# Substitutions in a nanobody designed against a clostridial 8-oxo-dGTP diphosphatase

The target was 8-oxo-dGTP diphosphatase from Clostridia.

Target sequence: MAEYWDIYNKNFEKINKRVKRGDKLEDDEYHLVINAWIVNSKGEFLITQRVATKPHPLMWECTGGSAIEGDNPLDACVREIKEEVGLDIDVKTARHIGTTIRYYKNCPDILDVWLFKSDADISEITIQEEEVNDVMWADKKKILDLHYAGKFEANAFFGDVISKSEF

Starting nanobody, numbered sequentially like the target: QVQLVESGGGLVQPGRSLRLSCAASGYPLRYLFVAWYRQAPGKQRELVASIDYRGSTDYADSVKGRFTISRDNGKNTVYLQMNSLKPEDTAVYYCNVRGQDYWGQGTQVTVSS

This is the structural model for those sequences.
């Protein structure tokens, strides 16, 4: 099943080009990747554990993934959240955390990081078992413990998200 | 993190027009929920007009039909066209994005006879 990526320039502007997922990008071409943090009223974050059979096995992370053709950043966040953890997140709670460029050889990307609010109970979570091994609401201390143990994927802006006292 | 700068305010007579500008840097405004607010002396800040990331607009009842919010993606700027200005429109006008905790200096609009 072929997915296509819209291509962006360094100023986060779509150019008139799309590429098949996995194809080589040129040096000044970027695809969009989102990270979608979800926090509840208790200050806990929804984190998921990767399955053992995929790259970065058993690592914990926030929801994320590549935007597909036609996505705006928030469209990609909503879709990835629904796919990975089964939640219909409210886009009106969205808060932009930060954006950066990652200069991976042959596949540069723009990482766009967002935060959402949800008080969904753990019983409302439906993980995508092909990709996700486990899920939990984790407070700041738990996430930092996982991070210091080398078990959390701490992408750009991790510190900004974890250090915030208000959402 | 997006940085926003308001401009275009001034002193005008009732019935005249002004266009306010909200210029952004650091992130594309077209992907954000952007709104104009205003605050008169001694009053709480109130929402005036908004444009969401899909382009849908909304307005406070007090300005419907007189004000128009619009976006120019090429200039990364959101505008507020204010027609048929009234003395009660006098305020400092701010633009901001949903979820941002800080505010710029705003731009003063004064409508006086």

All structures and binding effects described here were predicted by computation, not measured experimentally.

## Trial 1: Tyr27Ile + Arg54Lys + Gly99Leu

These substitutions were predicted to diminish binding greatly, and the variant had no reliable placement on the target. In CDR1, Tyr27 had lain against target Phe12, His96, Thr99 and Trp114 and hydrogen-bonded to Asp112, which isoleucine's side chain cannot do. Arg54 (CDR2) had formed a salt bridge with target Asp75, while Gly99 (CDR3) had grazed Arg95. No single change could be blamed.

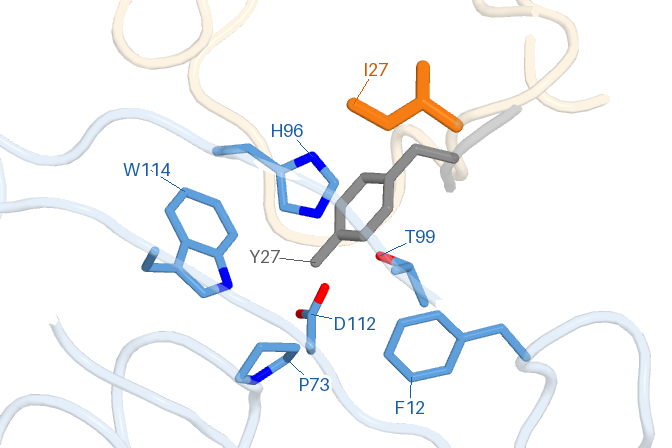
Tyr27Ile overlaid on the earlier pose near target Phe12, His96 and Asp112, with the old side chain gray, the new one orange and target residues blue. Only one of the repeated predictions is pictured each time, with dashes for its possible hydrogen bonds; only those that persist from model to model count as bonds in the text.

## Trial 2: Leu32Tyr + Arg98Pro + Gly99Leu

This variant ranked far lower than the starting design, and its pose was uncertain. The nanobody's Leu32 had rested on target Trp114, and Arg98 on Lys92. Larger side chains at 32 and 99 may have crowded the interface, or proline may have distorted CDR3.

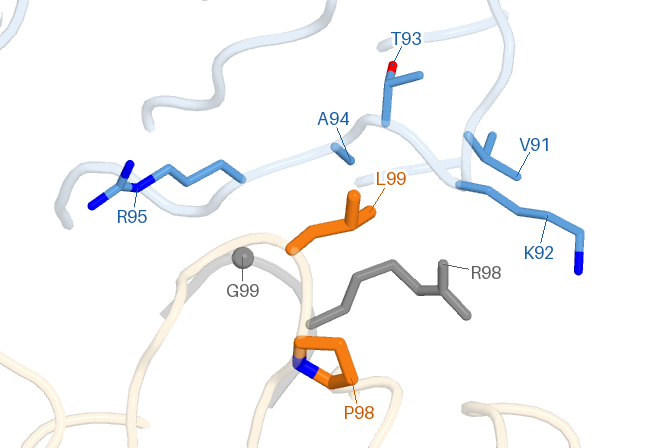
Gly99Leu and Arg98Pro overlaid on the earlier pose beside target Lys92 and Arg95.

## Trial 3: Tyr53Lys

Predicted affinity was much lower with lysine at position 53, and no dependable pose emerged. The tyrosine, in CDR2, had covered target Leu74. A flexible, charged chain was probably a poor replacement for a ring on that hydrophobic side chain, even with acidic Asp75 nearby.

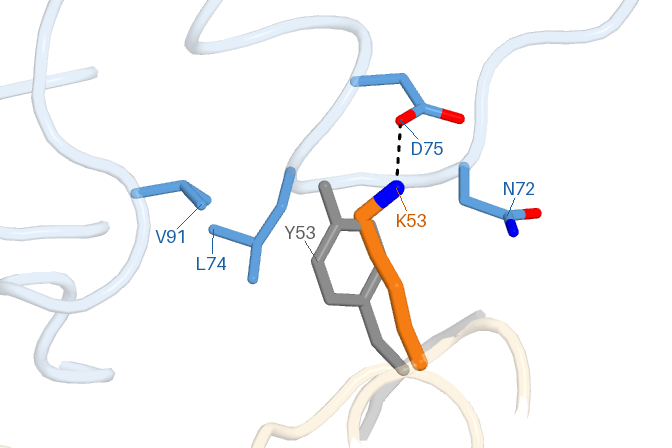
Tyr53Lys beside target Leu74 and Asp75.

## Trial 4: Arg30Ser + Tyr31Trp + Tyr53His

The calculation favored this combination, which became the best design so far. Ser30 gave up arginine's hydrogen bond to the backbone of target Phe12. Trp31 retained target Phe12 and Pro73 and exchanged Asn72 for Tyr8 and Leu32, plausibly because its larger ring covered more hydrophobic surface. His53 kept target Leu74, reached Val91 and hydrogen-bonded to Asp75, while Tyr27 left Trp114.

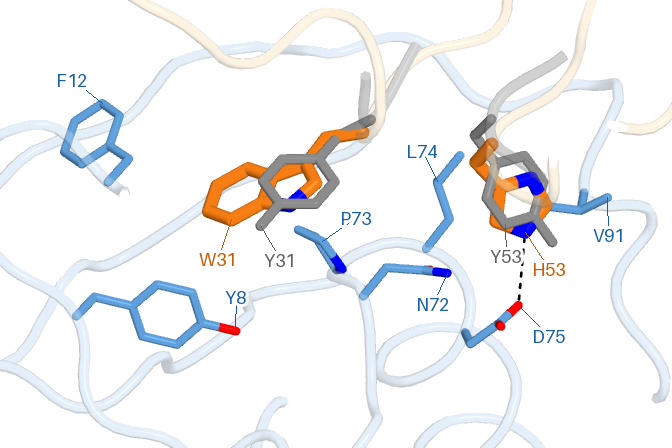
Tyr31Trp and Tyr53His among target Tyr8, Phe12, Pro73, Leu74 and Asp75.

## Trial 5: Tyr27Asn + His53Lys + Arg98Gln

Together these were expected to reduce affinity sharply, leaving the binding mode unresolved. Asparagine was probably too short to reproduce Tyr27's packing and its hydrogen bonds to target His96 and Asp112. Arg98 had only brushed target Lys92 and Ala94. Lysine at 53, already damaging alone, might have sufficed to cause the loss.

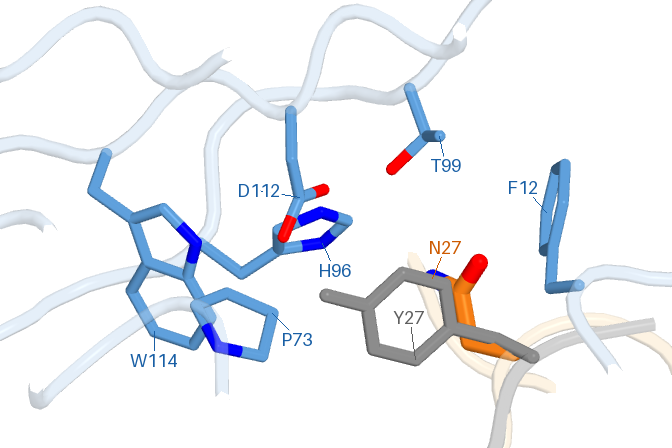
Tyr27Asn overlaid on the earlier pose near target His96 and Asp112.

## Trial 6: His53Tyr

Restoring tyrosine left predicted affinity essentially unchanged, and His53 was kept. Tyr53 lost the hydrogen bond to target Asp75 but lay against Asn72, Leu74 and Val91. Either ring apparently served, suggesting that the gain in trial 4 came mainly from the substitutions at 30 and 31.

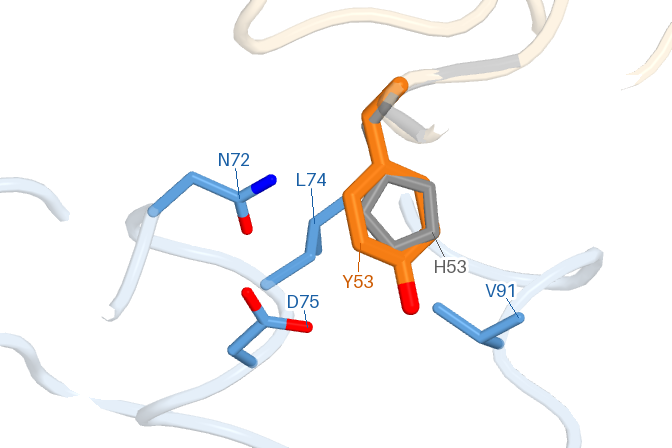
His53Tyr beside target Asn72, Leu74, Asp75 and Val91.

## Trial 7: Arg98Ile + Gly99Tyr

The pair ranked lower than the best design so far. Ile98 made no persistent contact. Tyr99 preserved glycine's backbone hydrogen bond to target Arg95 and leaned on Lys92 and Arg95, while His53 gained contact with Asn72. These added contacts did not explain the decline.

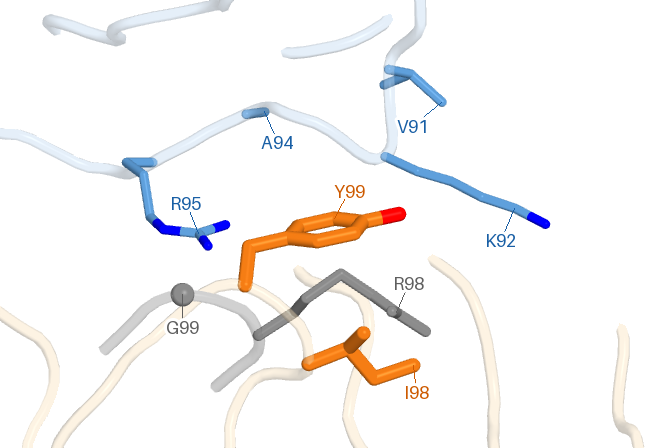
Gly99Tyr and Arg98Ile near target Lys92 and Arg95.

## Trial 8: Trp31Tyr + Gly99Phe

These changes were strongly disfavored by the calculation. Tyr31 hydrogen-bonded to the backbone of target Phe12 and regained Asn72, but lost Tyr8 and Leu32. Phe99 met target Lys92 and Thr93 without the backbone bond to Arg95, and Tyr27 traded target Thr99 for Trp114. Either substitution could have been responsible.

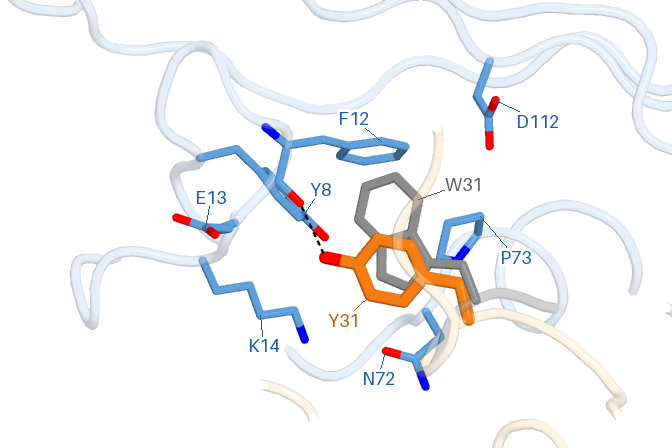
Trp31Tyr near target Tyr8, Phe12, Asn72 and Pro73.

## Trial 9: Gly99Ile

Isoleucine at 99 was predicted to diminish binding substantially. It kept the backbone hydrogen bond to target Arg95 and touched Ala94; elsewhere, His53 gained Asn72 and Tyr27 lost Phe12. A branched hydrocarbon may have fitted poorly against the target's polar backbone here, disturbing CDR1 indirectly.

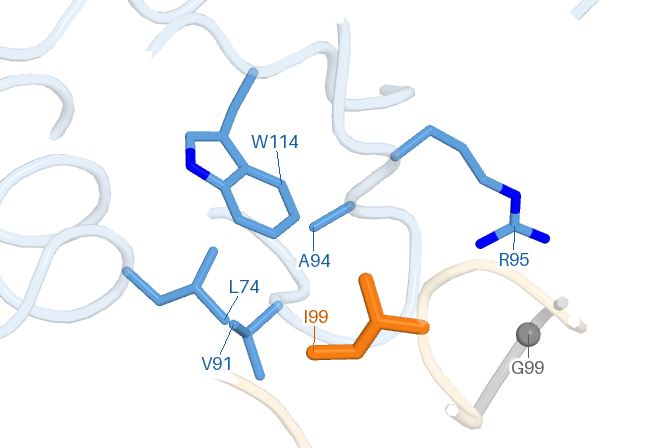
Gly99Ile near target Ala94 and Arg95, with the earlier nanobody overlaid on the new pose.

## Trial 10: Gly99Asn

With asparagine at 99, predicted affinity was higher, and the substitution was carried forward. Where glycine had offered a backbone bond to target Arg95, Asn99 lay against Arg95 and hydrogen-bonded to the backbone of Lys92, Thr93 and Ala94. Its compact amide probably satisfied polar groups at this helix end that the bulkier residues tried earlier could not.

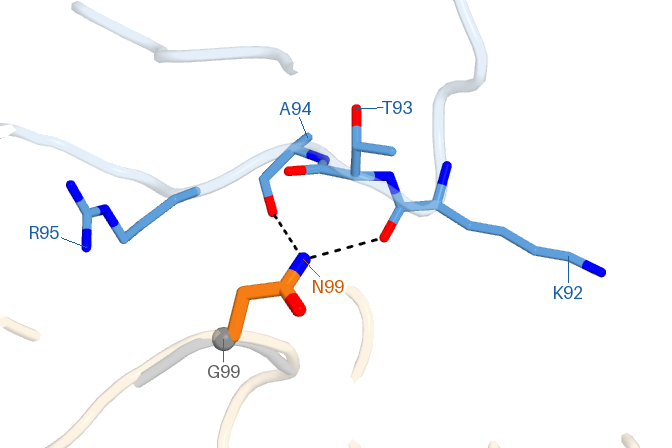
Gly99Asn beside target Lys92, Thr93, Ala94 and Arg95.

## Trial 11: His53Tyr

With Asn99 present, the tyrosine variant ranked about level with the best design so far, so histidine stayed. Tyr53 retained target Leu74 and Val91, lost the bond to Asp75 and formed a backbone hydrogen bond with Asn72. Additional contacts, including a salt bridge from Asp101 to target Arg95, brought no net advantage.

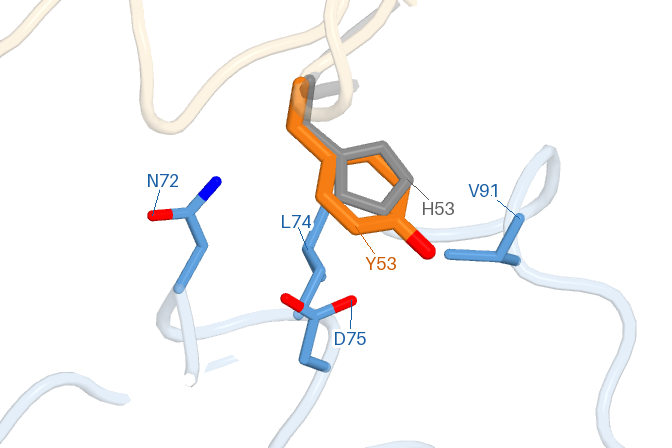
His53Tyr near target Asn72, Leu74, Asp75 and Val91.

## Trial 12: Tyr27Trp + Pro28Ile + Phe33Ala

This set of CDR1 substitutions was expected to reduce affinity severely, and the complex could not be modelled with confidence. Tryptophan lacked the hydroxyl suited to target His96 and Asp112. Pro28 had rested on target Phe12, and Phe33 had spanned Leu74, Val91 and Lys92, an area too broad for alanine. Their individual effects remained unresolved.

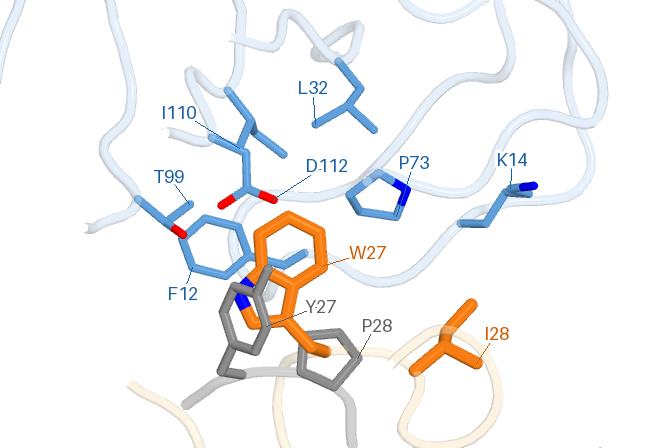
Tyr27Trp and Pro28Ile near target Phe12, Thr99 and Asp112.

## Trial 13: Leu32Ala + Asp101Glu

The resulting nanobody ranked far lower. Ala32 no longer reached target Trp114, and neither acidic residue at 101 held a lasting contact. Although Arg98 gained a bond to the backbone of target Lys92, Tyr27 lost Phe12 and its bond to His96, and Phe33 lost Leu74. Shortening Leu32 may have loosened CDR1, though that change was not tested alone.

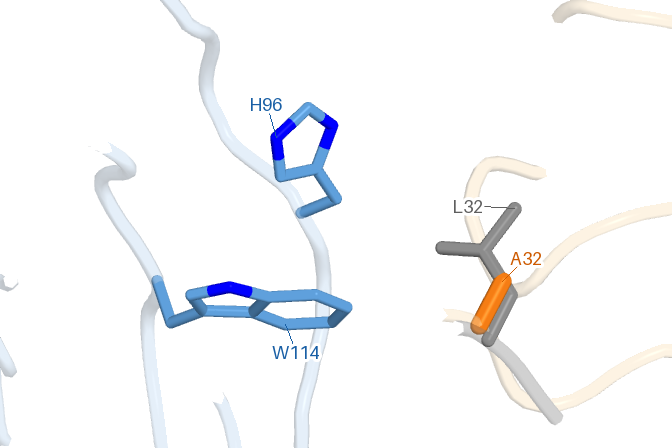
Leu32Ala beside target His96 and Trp114.

## Trial 14: Phe33Leu + Arg98Tyr

The two substitutions were predicted to boost binding and were both retained. Leu33 kept target Val91 and Lys92 but released Leu74. Tyr98 settled against Lys92, which arginine had scarcely reached. His53 gained a backbone bond to target Asn72, and Tyr27 lost Thr99. A neutral ring may have suited the lysine better than another positive charge, although the leucine could equally have contributed.

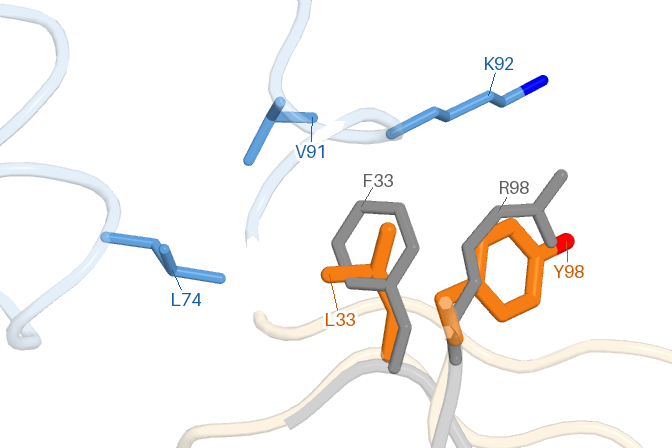
Phe33Leu and Arg98Tyr near target Leu74, Val91 and Lys92.

## Trial 15: Pro28Glu

Glutamate at 28 was disfavored by the calculation. It did not maintain proline's contact with target Phe12. Tyr27 gained target Trp114 but lost its bond to His96, while Trp31 lost target Leu32 and His53 its bond to Asn72. Proline probably provided both a nonpolar surface and a restraint on the loop.

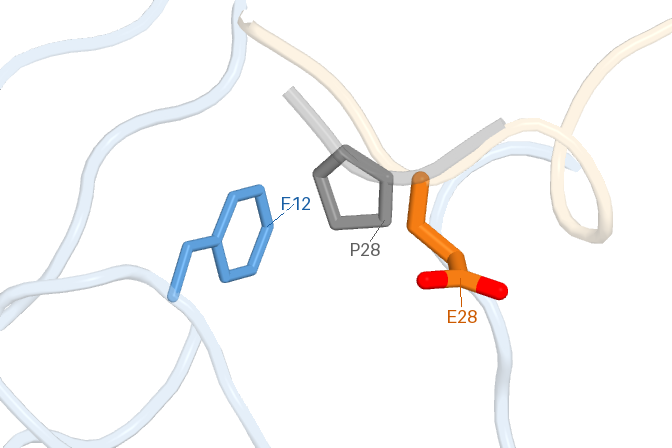
Pro28Glu beside target Phe12.

## Trial 16: Tyr27Phe + Leu32Met + Leu33Phe

Predicted affinity was far lower for this variant. Phe27, lacking the hydroxyl, held none of tyrosine's contacts. Met32 touched target His96 as well as Trp114, and Phe33 recovered Leu74, but Tyr98 left Lys92 and Asn99 lost its bond to Thr93. The missing hydroxyl was a plausible cause, though it was not isolated.

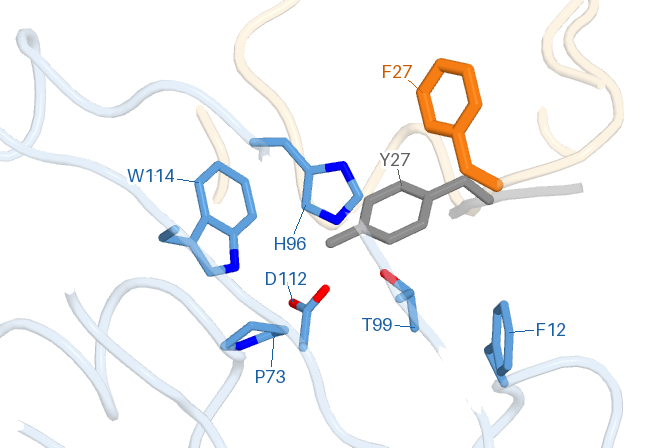
Tyr27Phe near target Phe12, His96 and Asp112.

## The final design

The best design overall came from trial 14 and carried Arg30Ser + Tyr31Trp + Phe33Leu + Tyr53His + Arg98Tyr + Gly99Asn. It ranked far higher than the starting nanobody, with a confidently predicted interface.

Final sequence: QVQLVESGGGLVQPGRSLRLSCAASGYPLSWLLVAWYRQAPGKQRELVASIDHRGSTDYADSVKGRFTISRDNGKNTVYLQMNSLKPEDTAVYYCNVYNQDYWGQGTQVTVSS

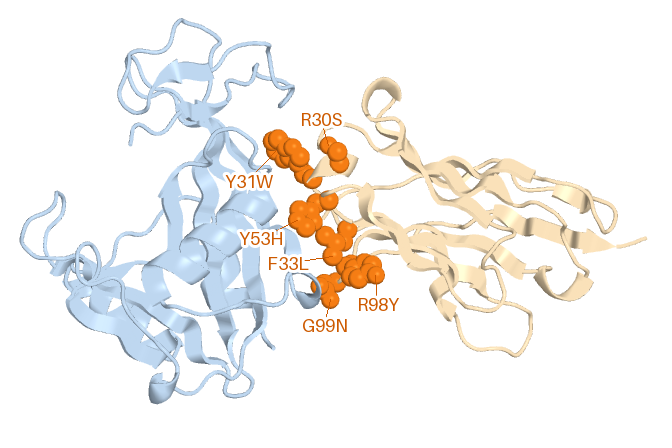
The final complex, with the target pale blue, the nanobody pale orange and side chains differing from the start as orange spheres.

## What the predictions favor at this target

In CDR1, the predictions favored Tyr27, with its ring on target Phe12 and hydrogen bonds to His96 and Asp112. Every variant replacing it ranked far lower, although each carried other substitutions. Nonpolar packing surrounded it: Pro28 on target Phe12, Trp31 across Tyr8, Phe12, Leu32 and Pro73, the nanobody's Leu32 on Trp114, and Leu33 on Val91 and Lys92.

In CDR2, position 53 favored a ring, either histidine or tyrosine, over target Leu74 and Val91, alongside the salt bridge from Arg54 to Asp75. In CDR3, the preferred arrangement placed a small polar asparagine at 99 against the backbone of target Lys92 to Ala94, flanked by Tyr98 on Lys92 and Asp101 paired with Arg95.

The clearest choices to avoid, each disfavored on its own, were lysine at 53, glutamate at 28 and isoleucine at 99. Combinations that put other bulky residues at 99 or replaced the nanobody's Leu32 also ranked lower.